# Fitting a nanobody to a charged helical surface on FabG

Acidic side chains are comfortable in water, and a binder that covers them has to offer something in return. This site on 3-oxoacyl-[acyl-carrier-protein] reductase FabG poses that problem with complications: a helix carries aspartates and glutamates beside leucine and alanines, and positively charged arginines lie nearby.

Target sequence: MKPVPTANLQDQVAIVTGSTQGLGTDIARQLLQAGARVMLVGRNREAGATLAAELGEHCRFVACNVERDEDIDDCIEATLAAFGRLDILVNNACVYDDQGLLSDRAQWLHTLNVNLISAAIFVQKAAPRMSEGGTVINIGSTGGKFGAAGRALYPASKAGLLQLTRNLAVTLAPAAIRVISVSPAWTWSPSVANLSGGDLAVADRVGAAFHPLGRVGRGEEIGQVVAFLCSQGASWITGVDIPVDGGFSILGPDQGLSPRVWFERLRDPV

Starting nanobody (VHH): EVQLVESGGGVVQPGGSLRLSCVASRILKKPHSMAWYRQTPGNQRDWLATITRKDDIYYADSVKGRFTVSRDNAKNTVYLQMNSLRPEDTALYYCRDLREPYWGQGTLVTVSS

Predicted complex (target, then binder):
């Protein structure tokens, strides 16, 4: 006998953008496991078709460049054509290119377009089709909450997404659509794997310094929270950001250690 | 604005057949994906079948094998052929342009002995 999932999304229909790899795939898997039907969305046609076949009959794929309004329209039409309804939108597509202060205007416009504007436009086009109400999940980041040298585009786009979440939650409440952001910290993913040489034990050891729970997150942990937030159990949650970050965002610059500890460590030169 | 008009509903005995039509009020420049839904009182609209703009066809499990969707682009008409009708098929039937959020008036199908 299989365990019953924590969330029940039976017969709900979801679009997950940026879902042909990484966190978006993890979210799609957890939504499917909760009983939803899922449209995978991404630019890589071959990867998307392969993944949809792997994930089974309740999963399909549509190629979509979220910068293009016609592609967004086609995605929503294809979802309704295949599954008959739309209940959940997860805005996860993003780009990470960021040269900080050295970024030119074209780089700025591209990043804001993908990470922020496309989320707004997707909601604009999807909301009238969520005829039974629904849930919008915007995937934020701890990277949008803190200062870091050498970055500008990605943090600005993710910070903007948090305010967009609040405004859309108010706007869409009369339509029974809840809008919530979910903000991961460091999560096992292609980018973290690249930084750690593909070694999860290395990622967890490095992550332990910055996450009170002692490791990096896993995509399934993010996906489980997304599935819960889309369920009836979350019916009174809207317009907020939910950190799923192992305690990352509650630490200050002293990493939760007292001044005495820091003076003991650093007072004397090495 | 293009409006869709459903027709062909009526009263039929169990095991019988009906063909529903959905006609656009004016000629569309490009084919759209079109779908059929039905609704019983007090319930949500149920999706039944889709014919996409590329003529791919999808059916809900509840009607697969009994219902057939088709389209005549020259007439701007979408059809739903319903065979082996059962009392639980009694409902108000709607067609829908999947690019639009609007619903029409529907056509009533009653399956009773």
């Amino acid at each position: 006998m299989k365990p019953v999932p924590t969330a029940n999304l039976q017969d709900q229909v979801a679009i997950v953008t940026g879902s042909t790899q990484g966190l978006g795939t993890d979210i799609a898997r957890q939504l499917l496991q909760a009983g939803a039907r899922v449209m995978l969305v991404g630019r890589n046609r071959e990867a998307g078709a392969t993944l949809a076949a792997e994930l089974g009959e309740h999963c399909r794929f549509v190629a979509c460049n979220v910068e293009r309004d016609e592609d967004i329209d086609d995605c929503i039409e294809a979802t309704l054509a295949a599954f008959g309804r739309l209940d959940i939108l997860v805005n996860n597509a993003c780009v990470y290119d960021d040269q900080g202060l050295l970024s030119d205007r074209a780089q700025w416009l591209h990043t804001l377009n993908v990470n922020l504007i496309s989320a707004a436009i997707f909601v604009q086009k999807a909301a009238p089709r969520m005829s039974e109400g629904g849930t919008v999940i915007n995937i934020g980041s701890t990277g949008g909450k803190f200062g870091a040298a050498g970055r500008a585009l990605y943090p600005a786009s993710k910070a903007g997404l948090l305010q967009l979440t609040r405004n859309l939650a108010v706007t869409l409440a009369p339509a029974a659509i809840r809008v919530i952001s979910v903000s991961p910290a460091w999560t096992w993913s292609p980018s973290v794997a690249n930084l750690s040489g593909g070694d999860l034990a290395v990622a967890d050891r490095v992550g332990a310094a910055f996450h009170p729970l002692g490791r990096v997150g896993r995509g399934e942990e993010i996906g489980q929270v997304v599935a819960f937030l889309c369920s009836q159990g979350a019916s009174w949650i809207t317009g907020v950001d939910i950190p799923v970050d192992g305690g990352f965002s509650i630490l200050g610059p002293d990493q939760g250690l007292s001044p005495r500890v820091w003076f003991e460590r650093l007072r004397d030169p090495v | 604005e293009v409006q869709l008009v459903e027709s062909g509903g009526g009263v039929v005995q169990p095991g019988g057949s009906l063909r529903l039509s959905c006609v656009a009020s004016r000629i569309l420049k490009k084919p759209h994906s079109m779908a059929w839904y039905r609704q019983t009182p007090g319930n949500q609209r149920d999706w039944l079948a889709t014919i996409t703009r590329k003529d791919d066809i999808y059916y809900a499990d509840s009607v697969k094998g009994r219902f057939t969707v088709s389209r005549d682009n020259a007439k701007n008409t979408v059809y739903l052929q319903m065979n082996s009708l059962r009392p639980e098929d009694t409902a108000l039937y709607y067609c829908r342009d999947l690019r639009e959020p609007y619903w029409g008036q529907g056509t009533l199908v009653t399956v009773s002995s």

Every structure here is a computed model, and every gain, loss or tie is an estimate with no measurement behind it. Numbering runs sequentially along each chain and follows no antibody scheme.

At the start, the binder's CDR1 and CDR2 loops meet the target helix around D74, E77 and A81, while CDR3 also reaches the target's P128 and R129. Binder framework residues cover the target's F83, G84 and E132. Each mutant is compared with the baseline, the best design so far.

## L98→W

The predicted verdict on L98→W is much weaker binding. The binder's L98, in CDR3, rests against the target's L80 and A81, and its backbone hydrogen-bonds to target R129. With tryptophan, the model cannot place the nanobody reliably. The large indole may be a poor fit where leucine sits, and L98 stays.

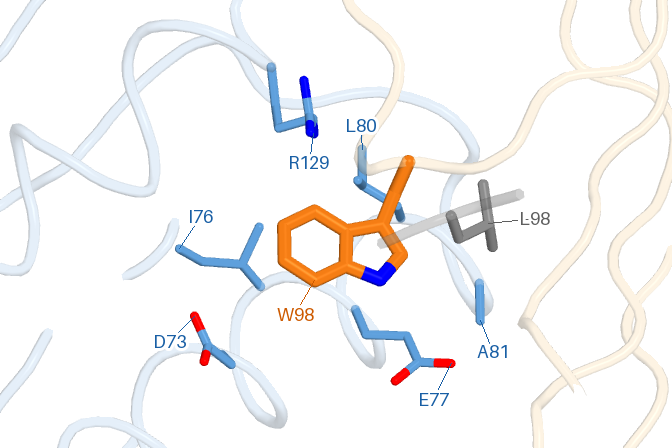
L98→W near target L80, A81 and R129, with the old side chain in gray, the new one in orange and target residues in blue. These views use one predicted model apiece and draw its polar contacts as dashes; the text counts only contacts that most of the models share.

## R99→N

In the calculations, R99→N appears to compromise binding severely. This CDR3 arginine lies against the target's E77 and makes a backbone hydrogen bond to target R129. The mutant has no dependable binding mode, perhaps because asparagine is shorter and brings no positive charge to an acidic surface. The baseline keeps R99.

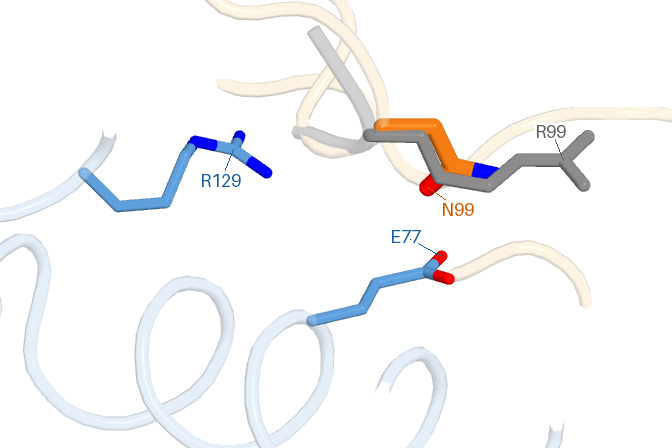
R99→N overlaid on the earlier pose, beside target E77 and R129.

## L98→F

The short version for L98→F is that predicted binding is far worse. Phenylalanine keeps the greasy character that suits the target's L80 and A81, yet the modelled complex becomes uncertain. With both aromatic swaps rejected, hydrophobicity alone seems insufficient, and leucine's size or branched shape probably matters.

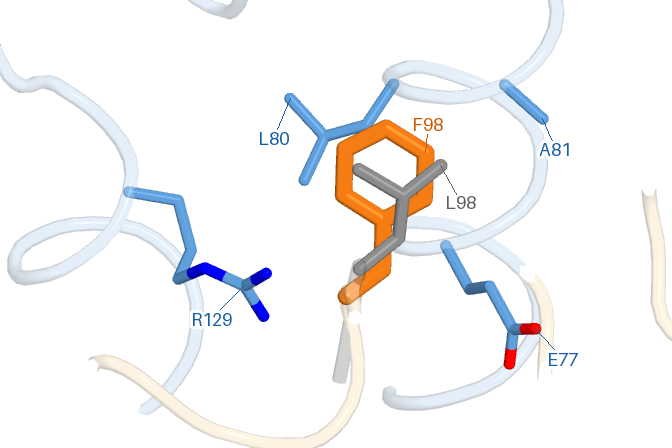
L98→F overlaid on the earlier pose, near target L80, A81 and R129.

## T52→V and Y58→F

The mutant pairing T52→V with Y58→F classes as strongly affinity-reducing in the model. In the binder's CDR2, T52 only grazes target A81, whereas Y58 lies across target R60, A81 and A82. Each swap removes a hydroxyl while roughly preserving shape, but together they leave no convincing docked structure. The old contacts don't explain so large a drop, and neither swap can be blamed alone. Both are dropped.

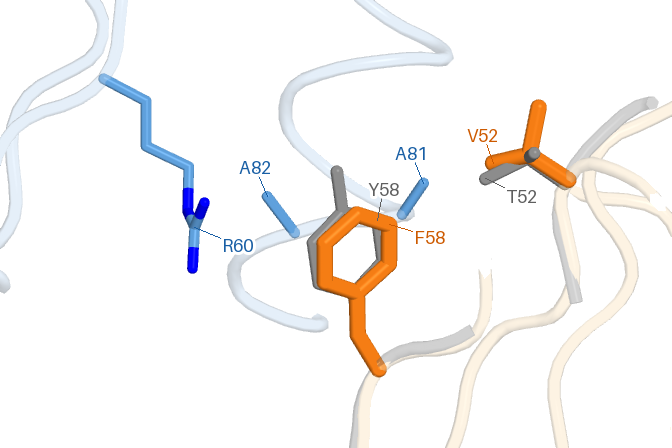
T52→V and Y58→F overlaid on the earlier pose, with target R60, A81 and A82.

## R53→G and Y58→R

For R53→G with Y58→R, the computed verdict is sharply worsened binding. The binder's R53, in CDR2, forms salt bridges with the target's D74 and E77, which glycine cannot do. The other swap puts a positive charge near target R60. Either could account for the unresolved placement of this mutant, and the baseline stands.

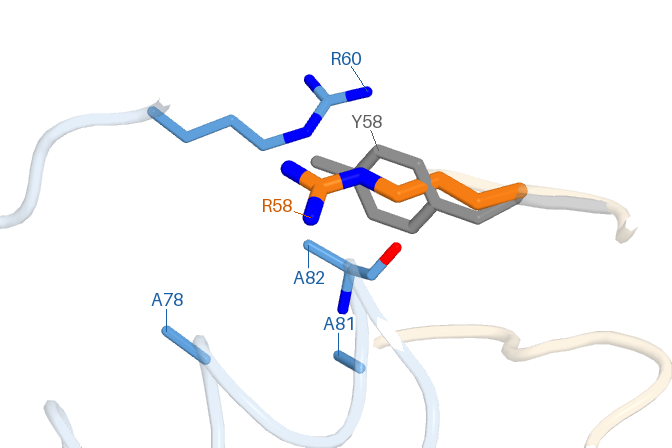
Y58→R overlaid on the earlier pose, near target R60, A81 and A82.

## Y58→I

Going by the model, Y58→I appears to damage binding badly. No trustworthy arrangement replaces the one in which tyrosine covers the target's R60, A81 and A82. Isoleucine is nonpolar but lacks both the flat ring and the hydroxyl, so this patch may depend on either feature. Tyrosine remains.

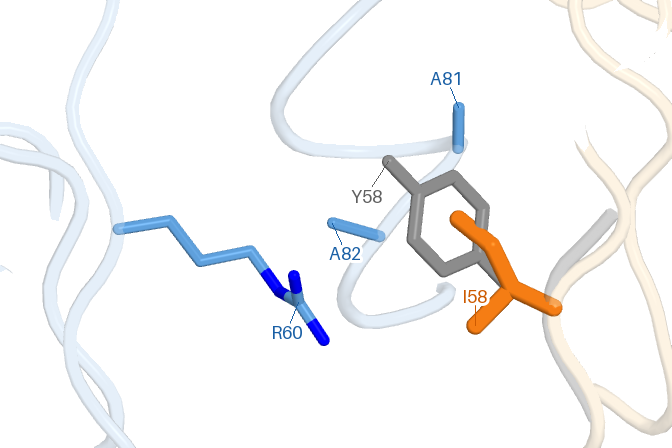
Y58→I overlaid on the earlier pose, with target R60, A81 and A82.

## E100→D

In short, E100→D likely leaves predicted binding about the same. The binder's E100, in CDR3, only brushes target R129. Aspartate keeps the charge and gains a backbone hydrogen bond to that arginine, while the backbone hydrogen bond between binder S33 and target E77 disappears. The changes may offset each other, and the baseline retains E100.

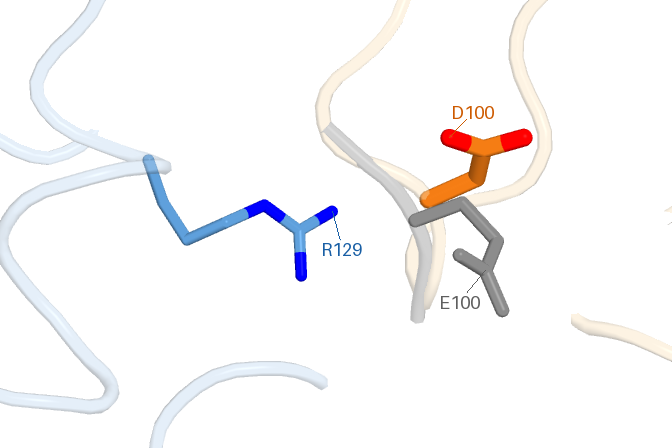
E100→D next to target R129.

## L98→E

The L98→E mutant is classed as one that greatly reduces predicted affinity. Where leucine meets the target's L80 and A81, glutamate offers a carboxylate, with acidic target E77 close by. The model finds no secure fit. Burying charge on a nonpolar patch is a plausible cost, and leucine again stays.

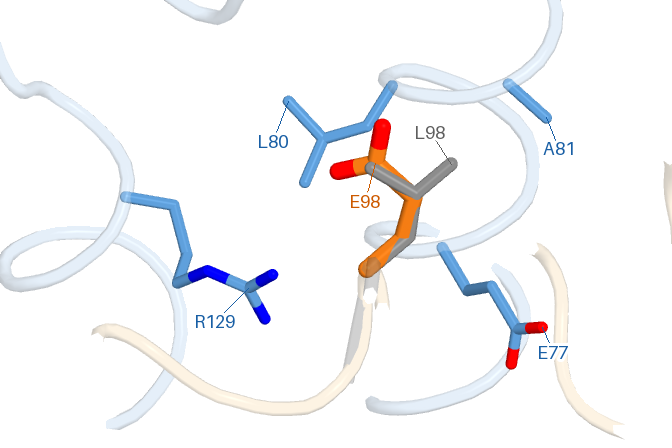
L98→E overlaid on the earlier pose, near target E77, L80, A81 and R129.

## H32→R

The verdict on H32→R is a large improvement in predicted binding. The binder's H32, in CDR1, has only a glancing contact with target E77, and the arginine makes no persistent contact with the target at all. Binder S33 also loses its backbone hydrogen bond to E77, and binder R99 no longer nestles against that glutamate.

These changes don't explain the gain. Extra positive charge near an acidic helix could help at a distance, or the loops may settle differently, but both ideas are inferences. This mutant becomes the baseline.

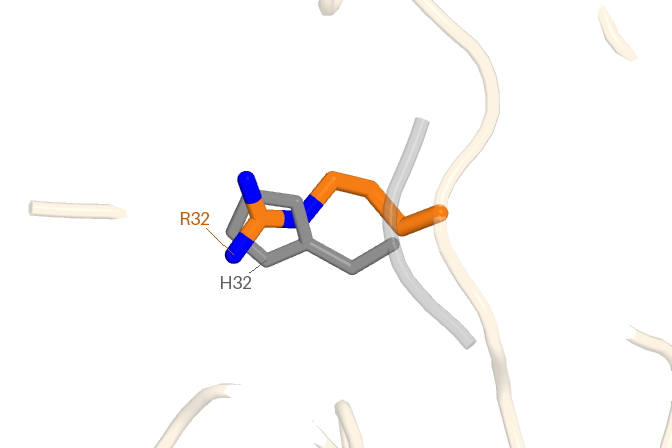
H32→R, with no target residue close enough to be drawn.

## R99→H

As computed, R99→H appears to weaken binding drastically. In the baseline carrying R32, the binder's R99 forms salt bridges with target E70, D74 and E77, touches target D73 and keeps its backbone bond to target R129. Histidine is shorter and mostly uncharged at neutral pH, so it probably cannot serve this acidic cluster. The mutant's position on the target is left in doubt, and R99 stays.

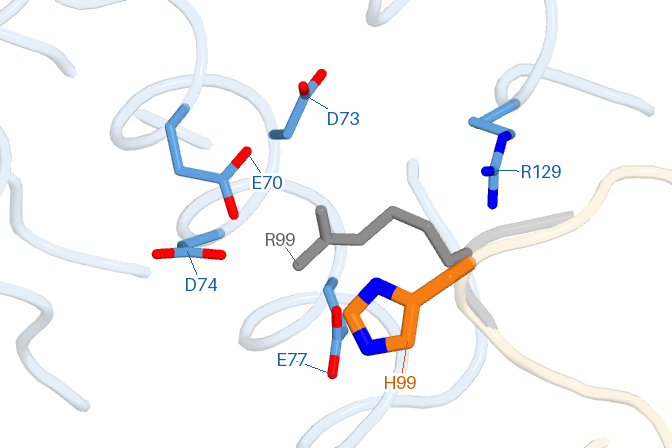
R99→H overlaid on the earlier pose, with target E70, D73, D74, E77 and R129.

## R53→K and P101→D

The short version for R53→K with P101→D is better predicted binding. Lysine preserves the salt bridges to the target's D74 and E77. In CDR3, binder P101 only skims target R129, while aspartate settles against it, an electrostatically sensible pairing although no salt bridge appears. Binder R99 also adds a salt bridge to target D73 and regains its close fit against E77.

The swaps arrive together, so neither can claim the credit. Both join R32 in the new baseline.

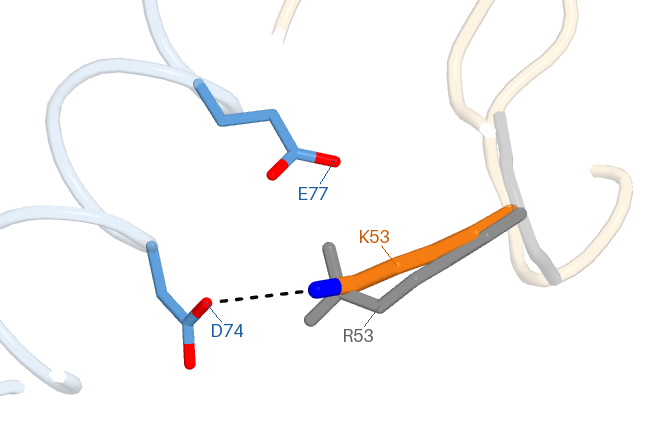
R53→K beside target D74 and E77.

## T50→W and K53→N

Combining T50→W and K53→N gives a mutant the model classes as heavily affinity-reducing. The binder's T50, in CDR2, sits against target A81 and hydrogen-bonds to its backbone. Tryptophan may crowd that spot, while asparagine gives up the charge that K53 presents to target D74 and E77. No credible complex emerges, the two effects can't be separated, and neither swap is kept.

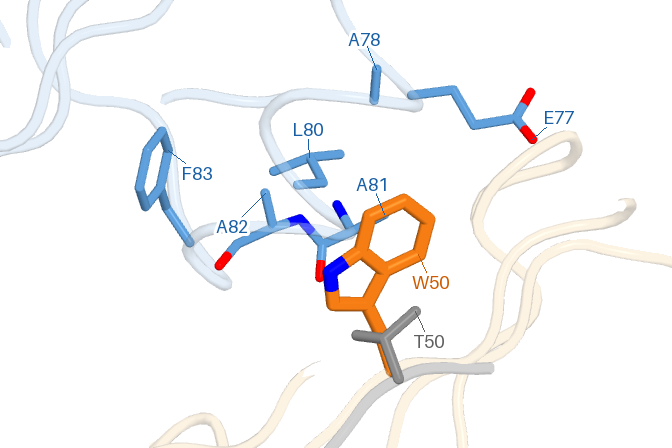
T50→W overlaid on the earlier pose, near target L80, A81, A82 and F83.

## Y58→D and R99→K

The predicted verdict on Y58→D with R99→K is a steep loss of binding. Aspartate removes the binder's ring from target R60, A81 and A82. Lysine retains charge but lacks the broad guanidinium group with which R99 engages target E70, D73, D74 and E77. The docking becomes unreliable and the pair is discarded. Since Y58 changes too, this doesn't show whether lysine alone could serve at position 99.

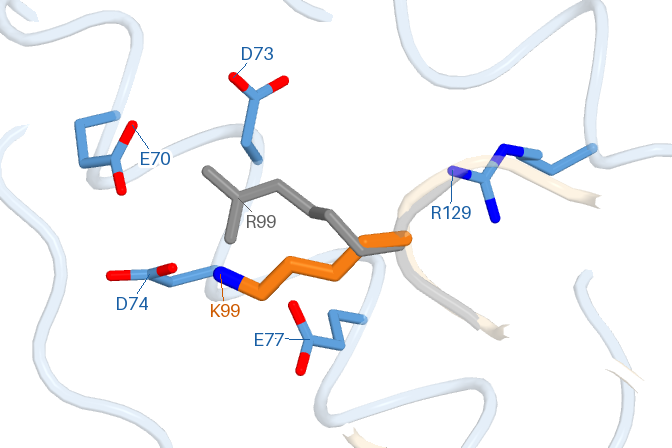
R99→K overlaid on the earlier pose, with target E70, D73, D74, E77 and R129.

## R99→N

On the current baseline, the calculations suggest that R99→N substantially compromises binding. This time the modelled contacts show what changes: the arginine's salt bridges across the acidic cluster give way to a hydrogen bond with target E77, and the backbone bond to target R129 goes too.

Binder K53 loses its salt bridge to target D74, and binder S33 its close fit against E77. A new salt bridge between binder D101 and target R129 apparently cannot compensate. Arginine is retained.

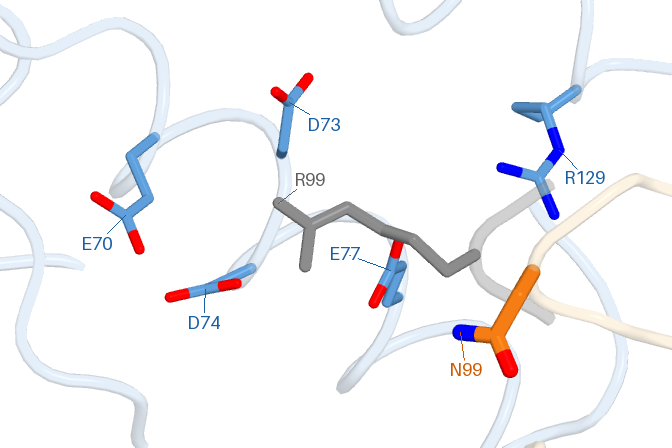
R99→N among target E70, D73, D74, E77 and R129.

## S33→Y and R99→D

In brief, S33→Y with R99→D likely means far worse binding in the model. The binder's small S33, in CDR1, touches and hydrogen-bonds to target E77, where tyrosine may be too bulky. Aspartate at binder position 99 faces the acidic cluster with a like charge. Either could explain why no well-defined complex is found, and the baseline is unchanged.

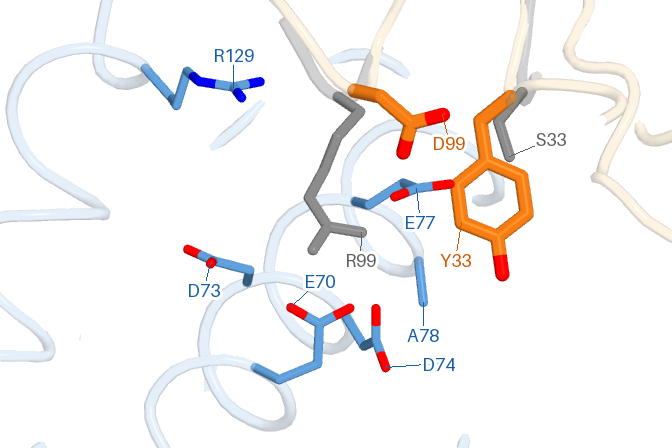
S33→Y and R99→D overlaid on the earlier pose, with target E70, D73, D74 and E77.

## What this site asks of a binder

The best design carries H32→R, R53→K and P101→D. It has a confidently modelled interface and is predicted to bind far better than the starting nanobody.

Final sequence: EVQLVESGGGVVQPGGSLRLSCVASRILKKPRSMAWYRQTPGNQRDWLATITKKDDIYYADSVKGRFTVSRDNAKNTVYLQMNSLRPEDTALYYCRDLREDYWGQGTLVTVSS

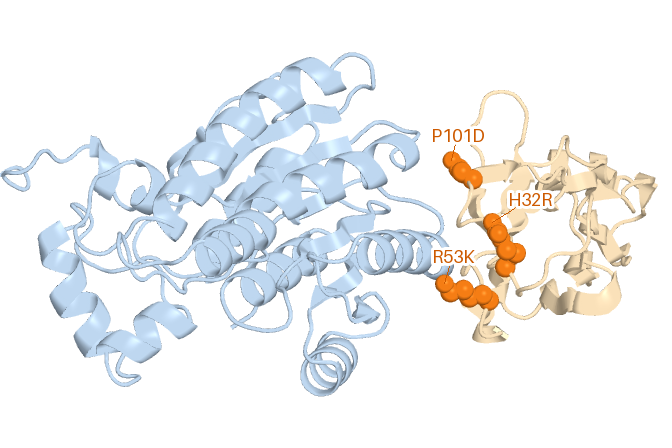
The final complex, with the target in pale blue, the binder in pale orange and side chains that differ from the start as orange spheres.

The predictions favor positive charge facing the target's E70, D73, D74 and E77. That means arginine at binder position 99 and lysine or arginine at 53. They also favor arginine at 32, though it has no lasting target contact. Aspartate at 101, against target R129, is supported only alongside K53, while position 100 accepts either acidic residue.

Around the target's L80, A81 and A82, shape seems to matter, with leucine preferred at binder position 98 and tyrosine at 58. The binder's small, hydrogen-bonding S33 and T50 are worth keeping, although neither is swapped alone. Its framework residues Y37, W47 and Q44 complete the interface over target F83, G84 and E132, and go untested.

The models argue against aromatic or acidic side chains at 98, against replacing the tyrosine at 58, and against shortening R99 to a residue that cannot offer positive charge to the acidic helix.